# Fitting a nanobody to a metal-sulfur cluster assembly factor

The surface covered by this nanobody consisted largely of loops, bordered by helices, and mixed acidic residues with aliphatic and aromatic ones. It belonged to the target, a metal-sulfur cluster assembly factor from Pseudomonadota. Every structure and every gain, loss or unchanged result below was estimated by computation, not measured.

Target sequence: MSEAARPDESVVWNALRTVYDPEVGENIVDLGLVYRLETRPGAVDLDITMTTPACPAAGSIAAEAEAAVRSACAPGTEVHVEVVFDPPWTPERMSEEVKQRFGW

Starting nanobody: EVQLVESGGGVVQPGGSLRLSCAASGFASDSLIMYWYRQAAGIERELIASIMLGYGSKYVDSVKGRFTISRDNSENTMYLQMNSLRAEDTGLYYCAKPDVSGYSYTPPTGLDNLVWGQGTLVTVSS

A model of the two together, with the target as the first chain:
């Protein structure tokens, strides 16, 4: 209660790597779906996109991202996740390892 | 349960054409990416083409310009049109897609994460 620590960004990134896109079978970090990750004292702000604008799994991916980050951070940490579509995602945002696996 | 079934393989002379089909059940329009692989005797399976719904297709250099991958989500089918076939195209052809069915924890990436068909044999011989 006296002071809120700033979450460690590397911990947040590692938590996000456990969140998978069920349409693709790859984690959301390697797919390049995390557009913004910012930390503040006692909080994490995330912008996450989807591989398609009409992704039926968008809500569940966002909820899993929030839960994974919250679980990895200090109790009481605020986690804010926004689903965004600008700029549109493209396959070029994927990590080189995933691109190679896809032949992309 | 997701199942993939390849068909359309056969014996063809060099310079000939074949069209392979991959019929799928249980993975409808929710798969972003699908693949064609081939395996010649004594060699590891190699990725030869991929198609990403809404984003196009990619090919390895050895088939580029000769093979065309396409997908019909309304019939849950993927195709590989093979033209100008060569002896080195002989092999067992597989379709594949990521394995995401019924699992809350997705295993690490790699060939072990794919659903495969049984394969269809293509023989290019004079």

Residues were numbered sequentially along each chain, not by an antibody scheme. All substitutions lay in the nanobody's binding loops, CDR1 to CDR3. Each mutant was made from the best design so far and compared with it, and substitutions were carried forward only where stated.

## 1. M52I and T109G

M52I with T109G gave a predicted loss of affinity. In CDR2, M52 had nestled against the target's W89, P91, F102 and W104, whereas T109 in CDR3 had only grazed target R101. The mutant could not be placed reliably. Branched isoleucine may have fitted less well than flexible methionine, although neither substitution was tested alone.

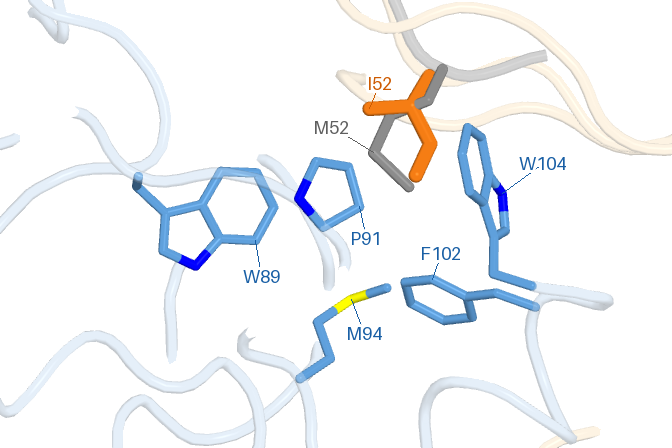
M52I is shown near target W89, P91, F102 and W104, with the old side chain gray, the new one orange and target residues blue. Dashes in these pictures mark polar contacts in a single prediction; only those that persist from model to model count as bonds in the text.

## 2. I33L and S57Y

With I33L and S57Y, predicted binding was weaker. I33 in CDR1 had rested against target F102, and S57 in CDR2 had brushed target W104. The new contacts were uncertain, but either a reshaped side chain at 33 or added bulk at 57 could have disturbed the fit around these rings.

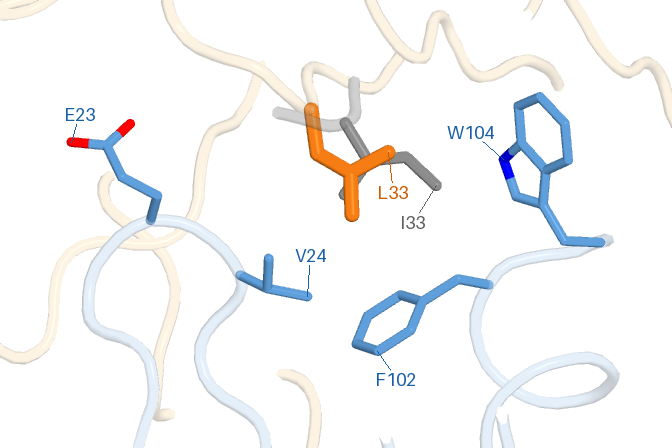
I33L is shown with target E23, V24, F102 and W104.

## 3. S50V, K58V and V100L

Together, S50V, K58V and V100L were predicted to destabilize the complex greatly. In CDR2, S50 had hydrogen-bonded to the backbone of target F102, and K58 had lain against target W104. V100 in CDR3 had contacted target P22. No dependable arrangement emerged. Valine offers neither serine's hydroxyl nor lysine's reach and charge, which suggested possible causes without separating them.

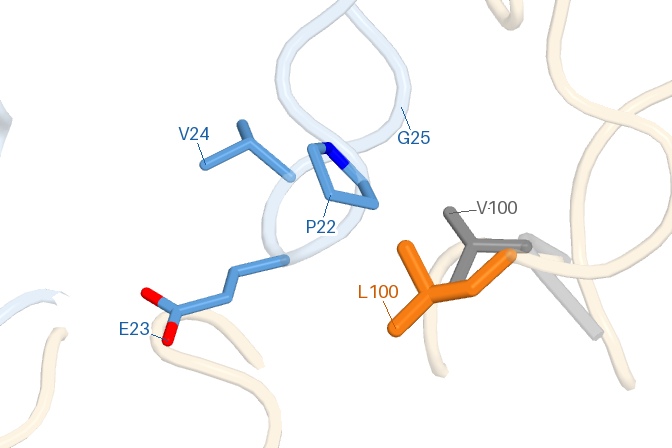
V100L is overlaid on the earlier design's pose beside target P22, E23, V24 and G25.

## 4. M52V, K58L and T109N

Predicted affinity decreased sharply with M52V, K58L and T109N. Binder M52 and K58 had both met target W104, while binder T109 had been peripheral. Shortening two side chains around the same tryptophan plausibly loosened the packing, but the model was too uncertain to show this.

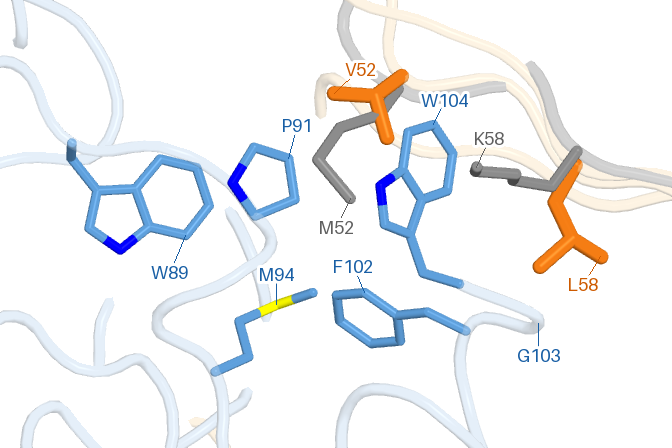
M52V and K58L are overlaid on the earlier design's pose near target W89, P91, F102 and W104.

## 5. S57A, V100T and T109N

S57A, V100T and T109N left predicted binding about the same. Binder A57 still brushed target W104, and binder N109 made no lasting contact. Threonine, similar in shape to valine, preserved position 100's contact with target P22 and added a hydrogen bond to its backbone. That bond may only have repaid the cost of taking a hydroxyl out of water.

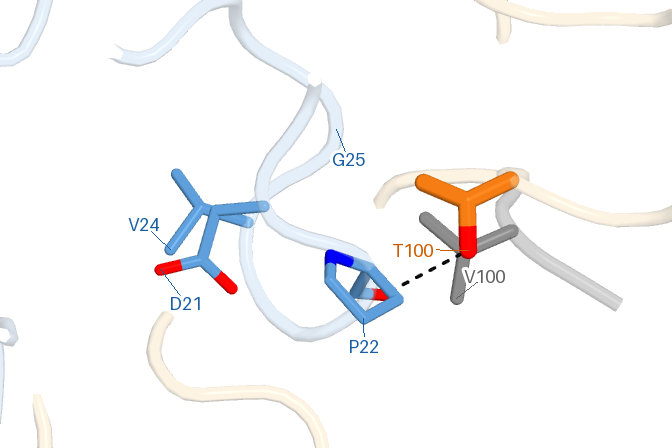
V100T is shown with target D21, P22, V24 and G25.

## 6. L32H, M52L and K58N

The mutant carrying L32H, M52L and K58N was predicted to bind much more weakly. L32 in CDR1 had leaned on target V24 and T51, and the other two residues on the target's aromatic patch. No trustworthy pose was found. More polar side chains at 32 and 58, or branching at 52, may have suited these largely nonpolar contacts poorly.

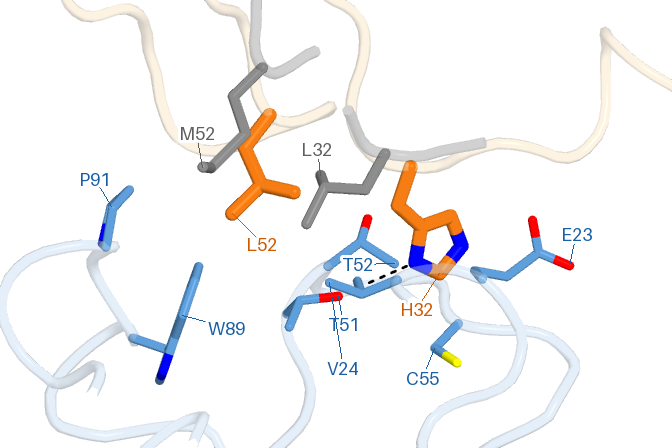
M52L and L32H are shown near target V24, T51, W89 and P91.

## 7. K58I

K58I alone produced a large predicted loss. The lysine had lain against target W104, the last residue of the modelled chain, and without it the binder's placement became unreliable. This isolated position 58 as sensitive, though length, branching and charge were all possible reasons.

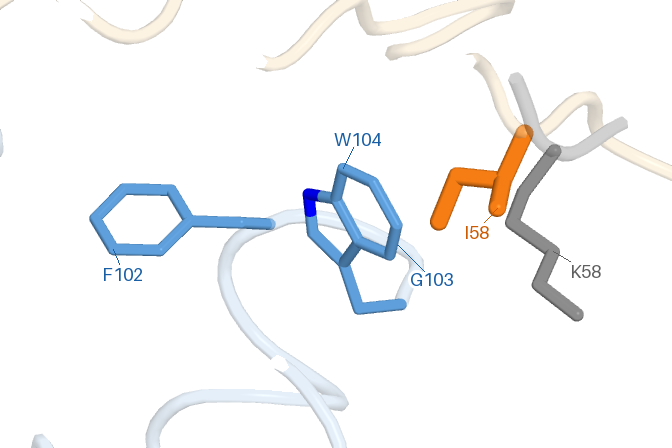
K58I is shown with target F102, G103 and W104.

## 8. D30S

D30S made no appreciable difference to predicted affinity. Both aspartate and serine at this CDR1 position only skimmed target E23. Removing a negative charge near a glutamate can relieve repulsion, but here the contact was apparently too slight to matter.

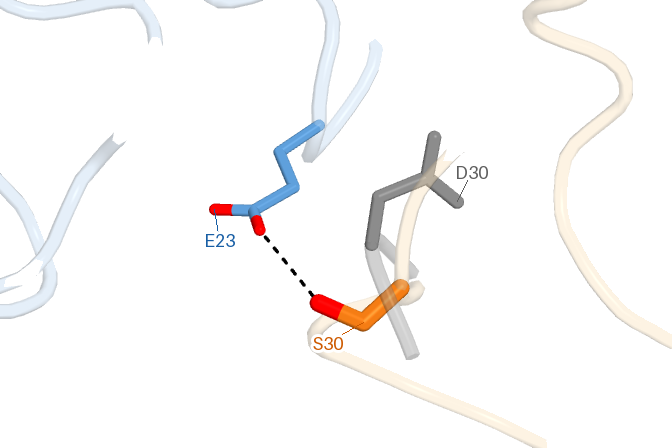
D30S is shown beside target E23.

## 9. D30K, Y55L and G56I

Combining D30K, Y55L and G56I decreased predicted affinity. Y55 in CDR2 had hydrogen-bonded to the backbones of target T51 and W89 while resting against W89 and P91. Binder D30 and G56 had hardly reached the target. Leucine cannot replace tyrosine's hydroxyl, a plausible cause, although the new pose was unresolved and the other substitutions could have contributed.

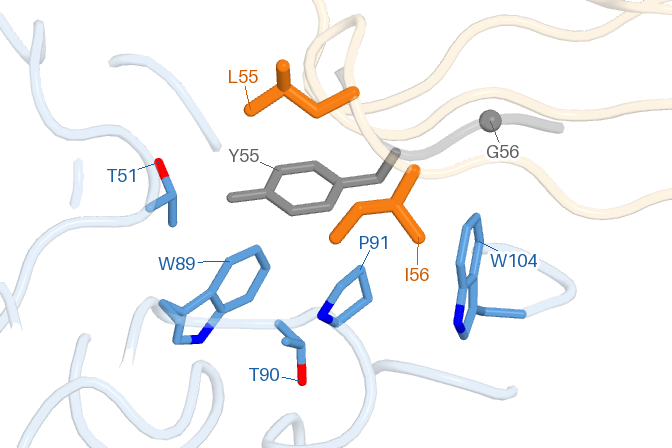
Y55L and G56I are shown near target T51, W89, P91 and W104.

## 10. K58M

Predicted binding was far weaker with K58M. The former contact with target W104 gave way to an uncertain pose. Methionine is long and unbranched like lysine, so this result and K58I together suggested that position 58 needed the charged amino group as well as a hydrocarbon stem.

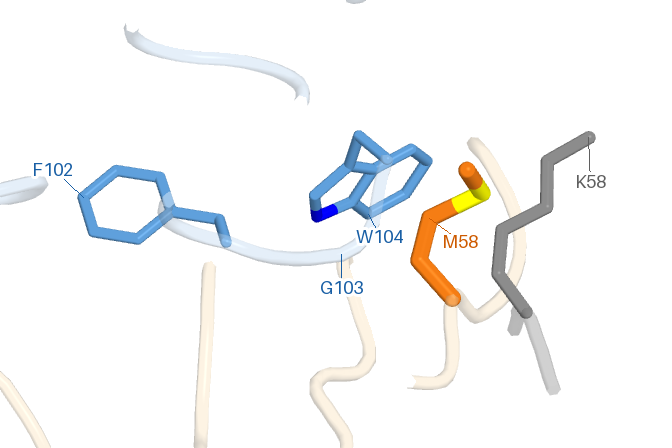
K58M is shown with target F102, G103 and W104.

## 11. S31G, S50E and P98M

S31G, S50E and P98M were jointly predicted to destabilize the complex. S31 in CDR1 had grazed target E23, binder S50 had bonded to the backbone of target F102, and P98 in CDR3 had met target V24. The mutant's contacts could not be established. A charge beside the aromatic patch, or floppier loops, might have been responsible.

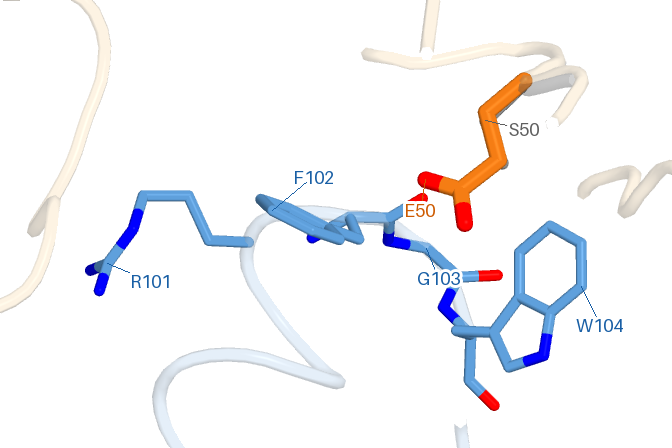
S50E is overlaid on the earlier design's pose beside target R101, F102, G103 and W104.

## 12. I33P, S57A and P98V

I33P, S57A and P98V brought a large predicted loss. Binder I33 and P98 had contacted target F102 and V24, respectively, and no convincing pose remained. Because S57A had been tolerated in mutant 5, suspicion fell on the other two, since adding or removing proline alters backbone geometry as well as packing.

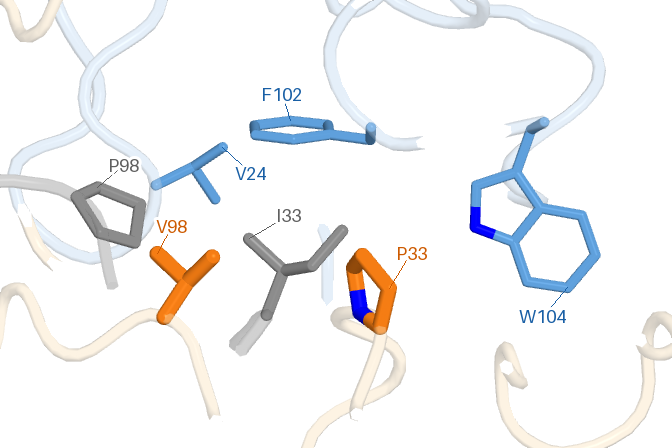
I33P and P98V are shown with target V24, F102 and W104.

## 13. L32V and Y55R

With L32V and Y55R, the nanobody was predicted to bind far more weakly. Its L32 had reached target V24 and T51, and its Y55 had lain against target W89 and P91. Valine may have been too short, or arginine a poor replacement for the ring, but the uncertain model could not distinguish these explanations.

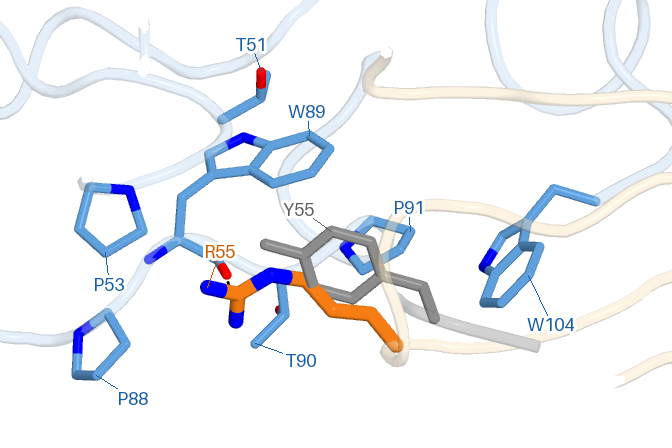
Y55R is shown near target T51, W89, T90 and P91.

## 14. S31E

S31E gave a predicted gain, and this mutant became the best design so far. Like serine, the glutamate made only glancing contact with target E23. The contacts did not explain the gain, particularly as like charges would ordinarily repel.

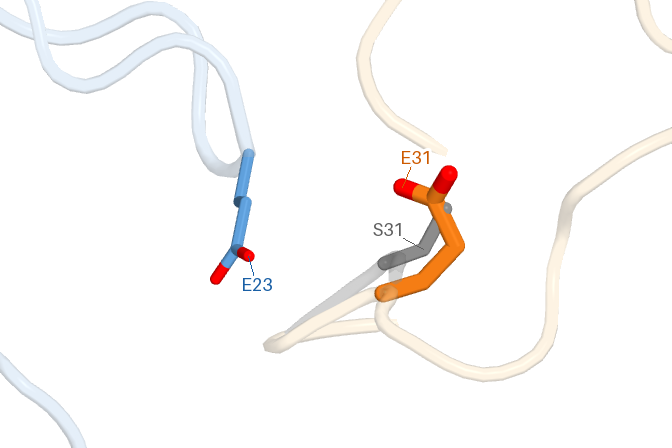
S31E is shown beside target E23.

## 15. L53R

Adding L53R to the S31E design left predicted affinity essentially unchanged. The CDR2 leucine had made no persistent contact, and arginine only just reached target T52, apparently too little to help.

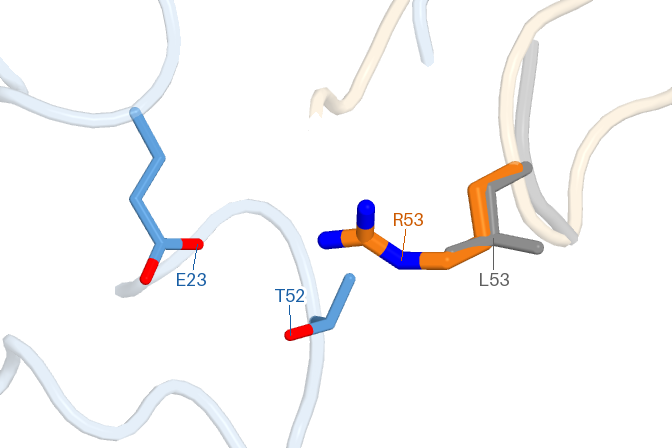
L53R is shown with target E23 and T52.

## 16. L32F, V100T and P107R

L32F, V100T and P107R increased predicted affinity, and all three were carried forward. Binder F32 kept the contact with target V24 and exchanged T51 for F102. In CDR3, position 100 lost its hold on target P22 and V24, while R107 brushed target T18 where proline had made no steady contact.

Elsewhere, binder S50 met target W104, binder Y103 met target V24, and binder Y105 formed a backbone-to-backbone hydrogen bond with target Y20, although binder M52 left target W89. The larger ring and a resettled CDR3 may both have helped, but no single substitution could be credited.

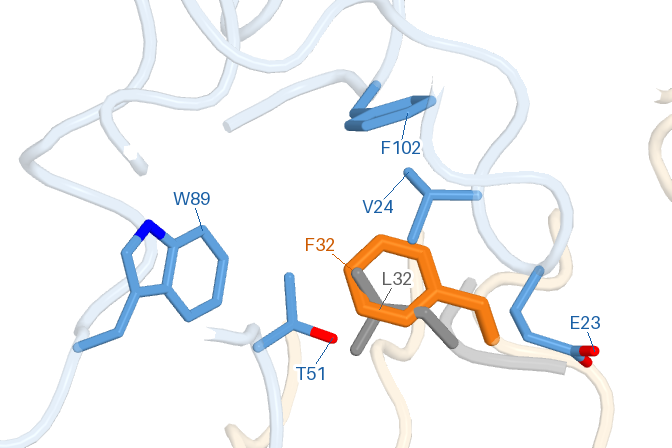
L32F is shown near target V24, T51, W89 and F102.

## 17. L53R and G56W

L53R with G56W was predicted to stabilize the complex, and both joined the best design so far. Unlike the unengaged leucine, binder R53 formed a salt bridge with target E23, hydrogen-bonded to T51 and rested against T52. Where glycine had only grazed target W104, binder W56 spread across W89, T90, P91 and W104.

Binder F32 also gained target W89, and binder I33 gained target W104. The binder's Y35 replaced its S50 in bonding to the backbone of target F102, while its M52 lost contact with F102 and its Y55 lost the bond to target T51. Since L53R had been neutral in an earlier background, tryptophan may have driven the gain or helped arginine engage, but G56W was never tested alone.

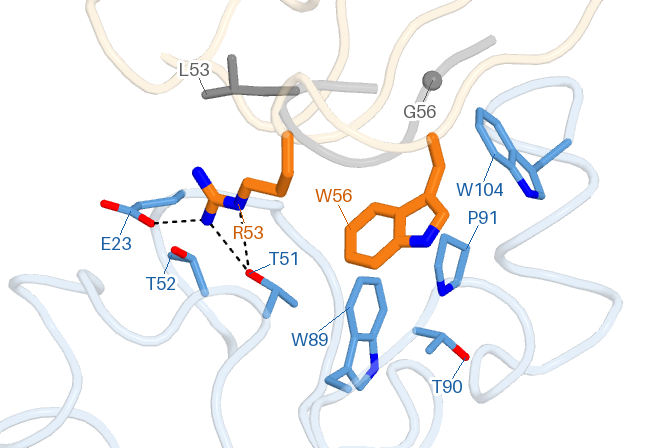
G56W and L53R are shown near target E23, T51, T52, W89, P91 and W104.

## 18. F32L and W56G

The reversions F32L and W56G made predicted binding much weaker and were not kept. Binder L32 retained target V24 but lost T51, W89 and F102, and binder G56 merely skimmed target W104. The earlier hydrogen bonds from binder S50 and Y55 returned as the one from Y35 disappeared. The two rings thus appeared important as a pair, though their separate shares remained unknown.

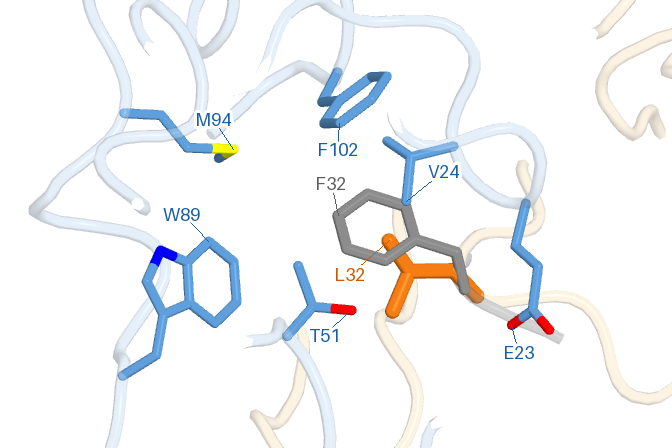
F32L is shown near target V24, T51, W89 and F102.

## The resulting design and what the target favored

The best design overall was mutant 17, which carried S31E, L32F, L53R, G56W, V100T and P107R. It was predicted to bind far more tightly than the start, and its interface was modelled with confidence.

Final nanobody: EVQLVESGGGVVQPGGSLRLSCAASGFASDEFIMYWYRQAAGIERELIASIMRGYWSKYVDSVKGRFTISRDNSENTMYLQMNSLRAEDTGLYYCAKPDTSGYSYTRPTGLDNLVWGQGTLVTVSS

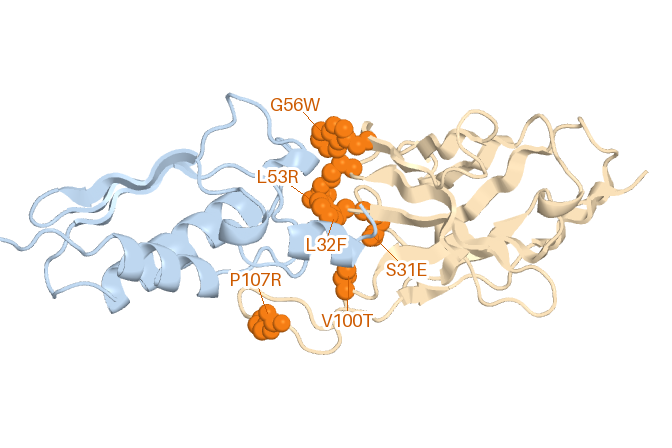
The whole final complex is shown with the target pale blue, the binder pale orange and side chains differing from the start as orange spheres.

The predictions favored broad nonpolar coverage of the target's V24, W89, P91, F102 and W104. The binder supplied it through aromatic rings at 32 and 56, supported by I33, Y35, a small S50 and a flexible M52. Its lysine at 58 lay against target W104 and bonded to that residue's backbone, while its arginine at 53 paired with target E23. Glutamate at 31 was favored for unexplained reasons. In CDR3, Y103, Y105, R107, P108 and L111 covered the target loop from Y20 to G25 and reached nearby helices, although only position 107 among these was varied.

The clearest things to avoid were a hydrophobic replacement for binder K58 and the joint removal of the rings at 32 and 56. Branched residues at 52 and substitutions at 33, 50, 55 and 98 also accompanied predicted losses, but only in combinations, so those warnings were less certain.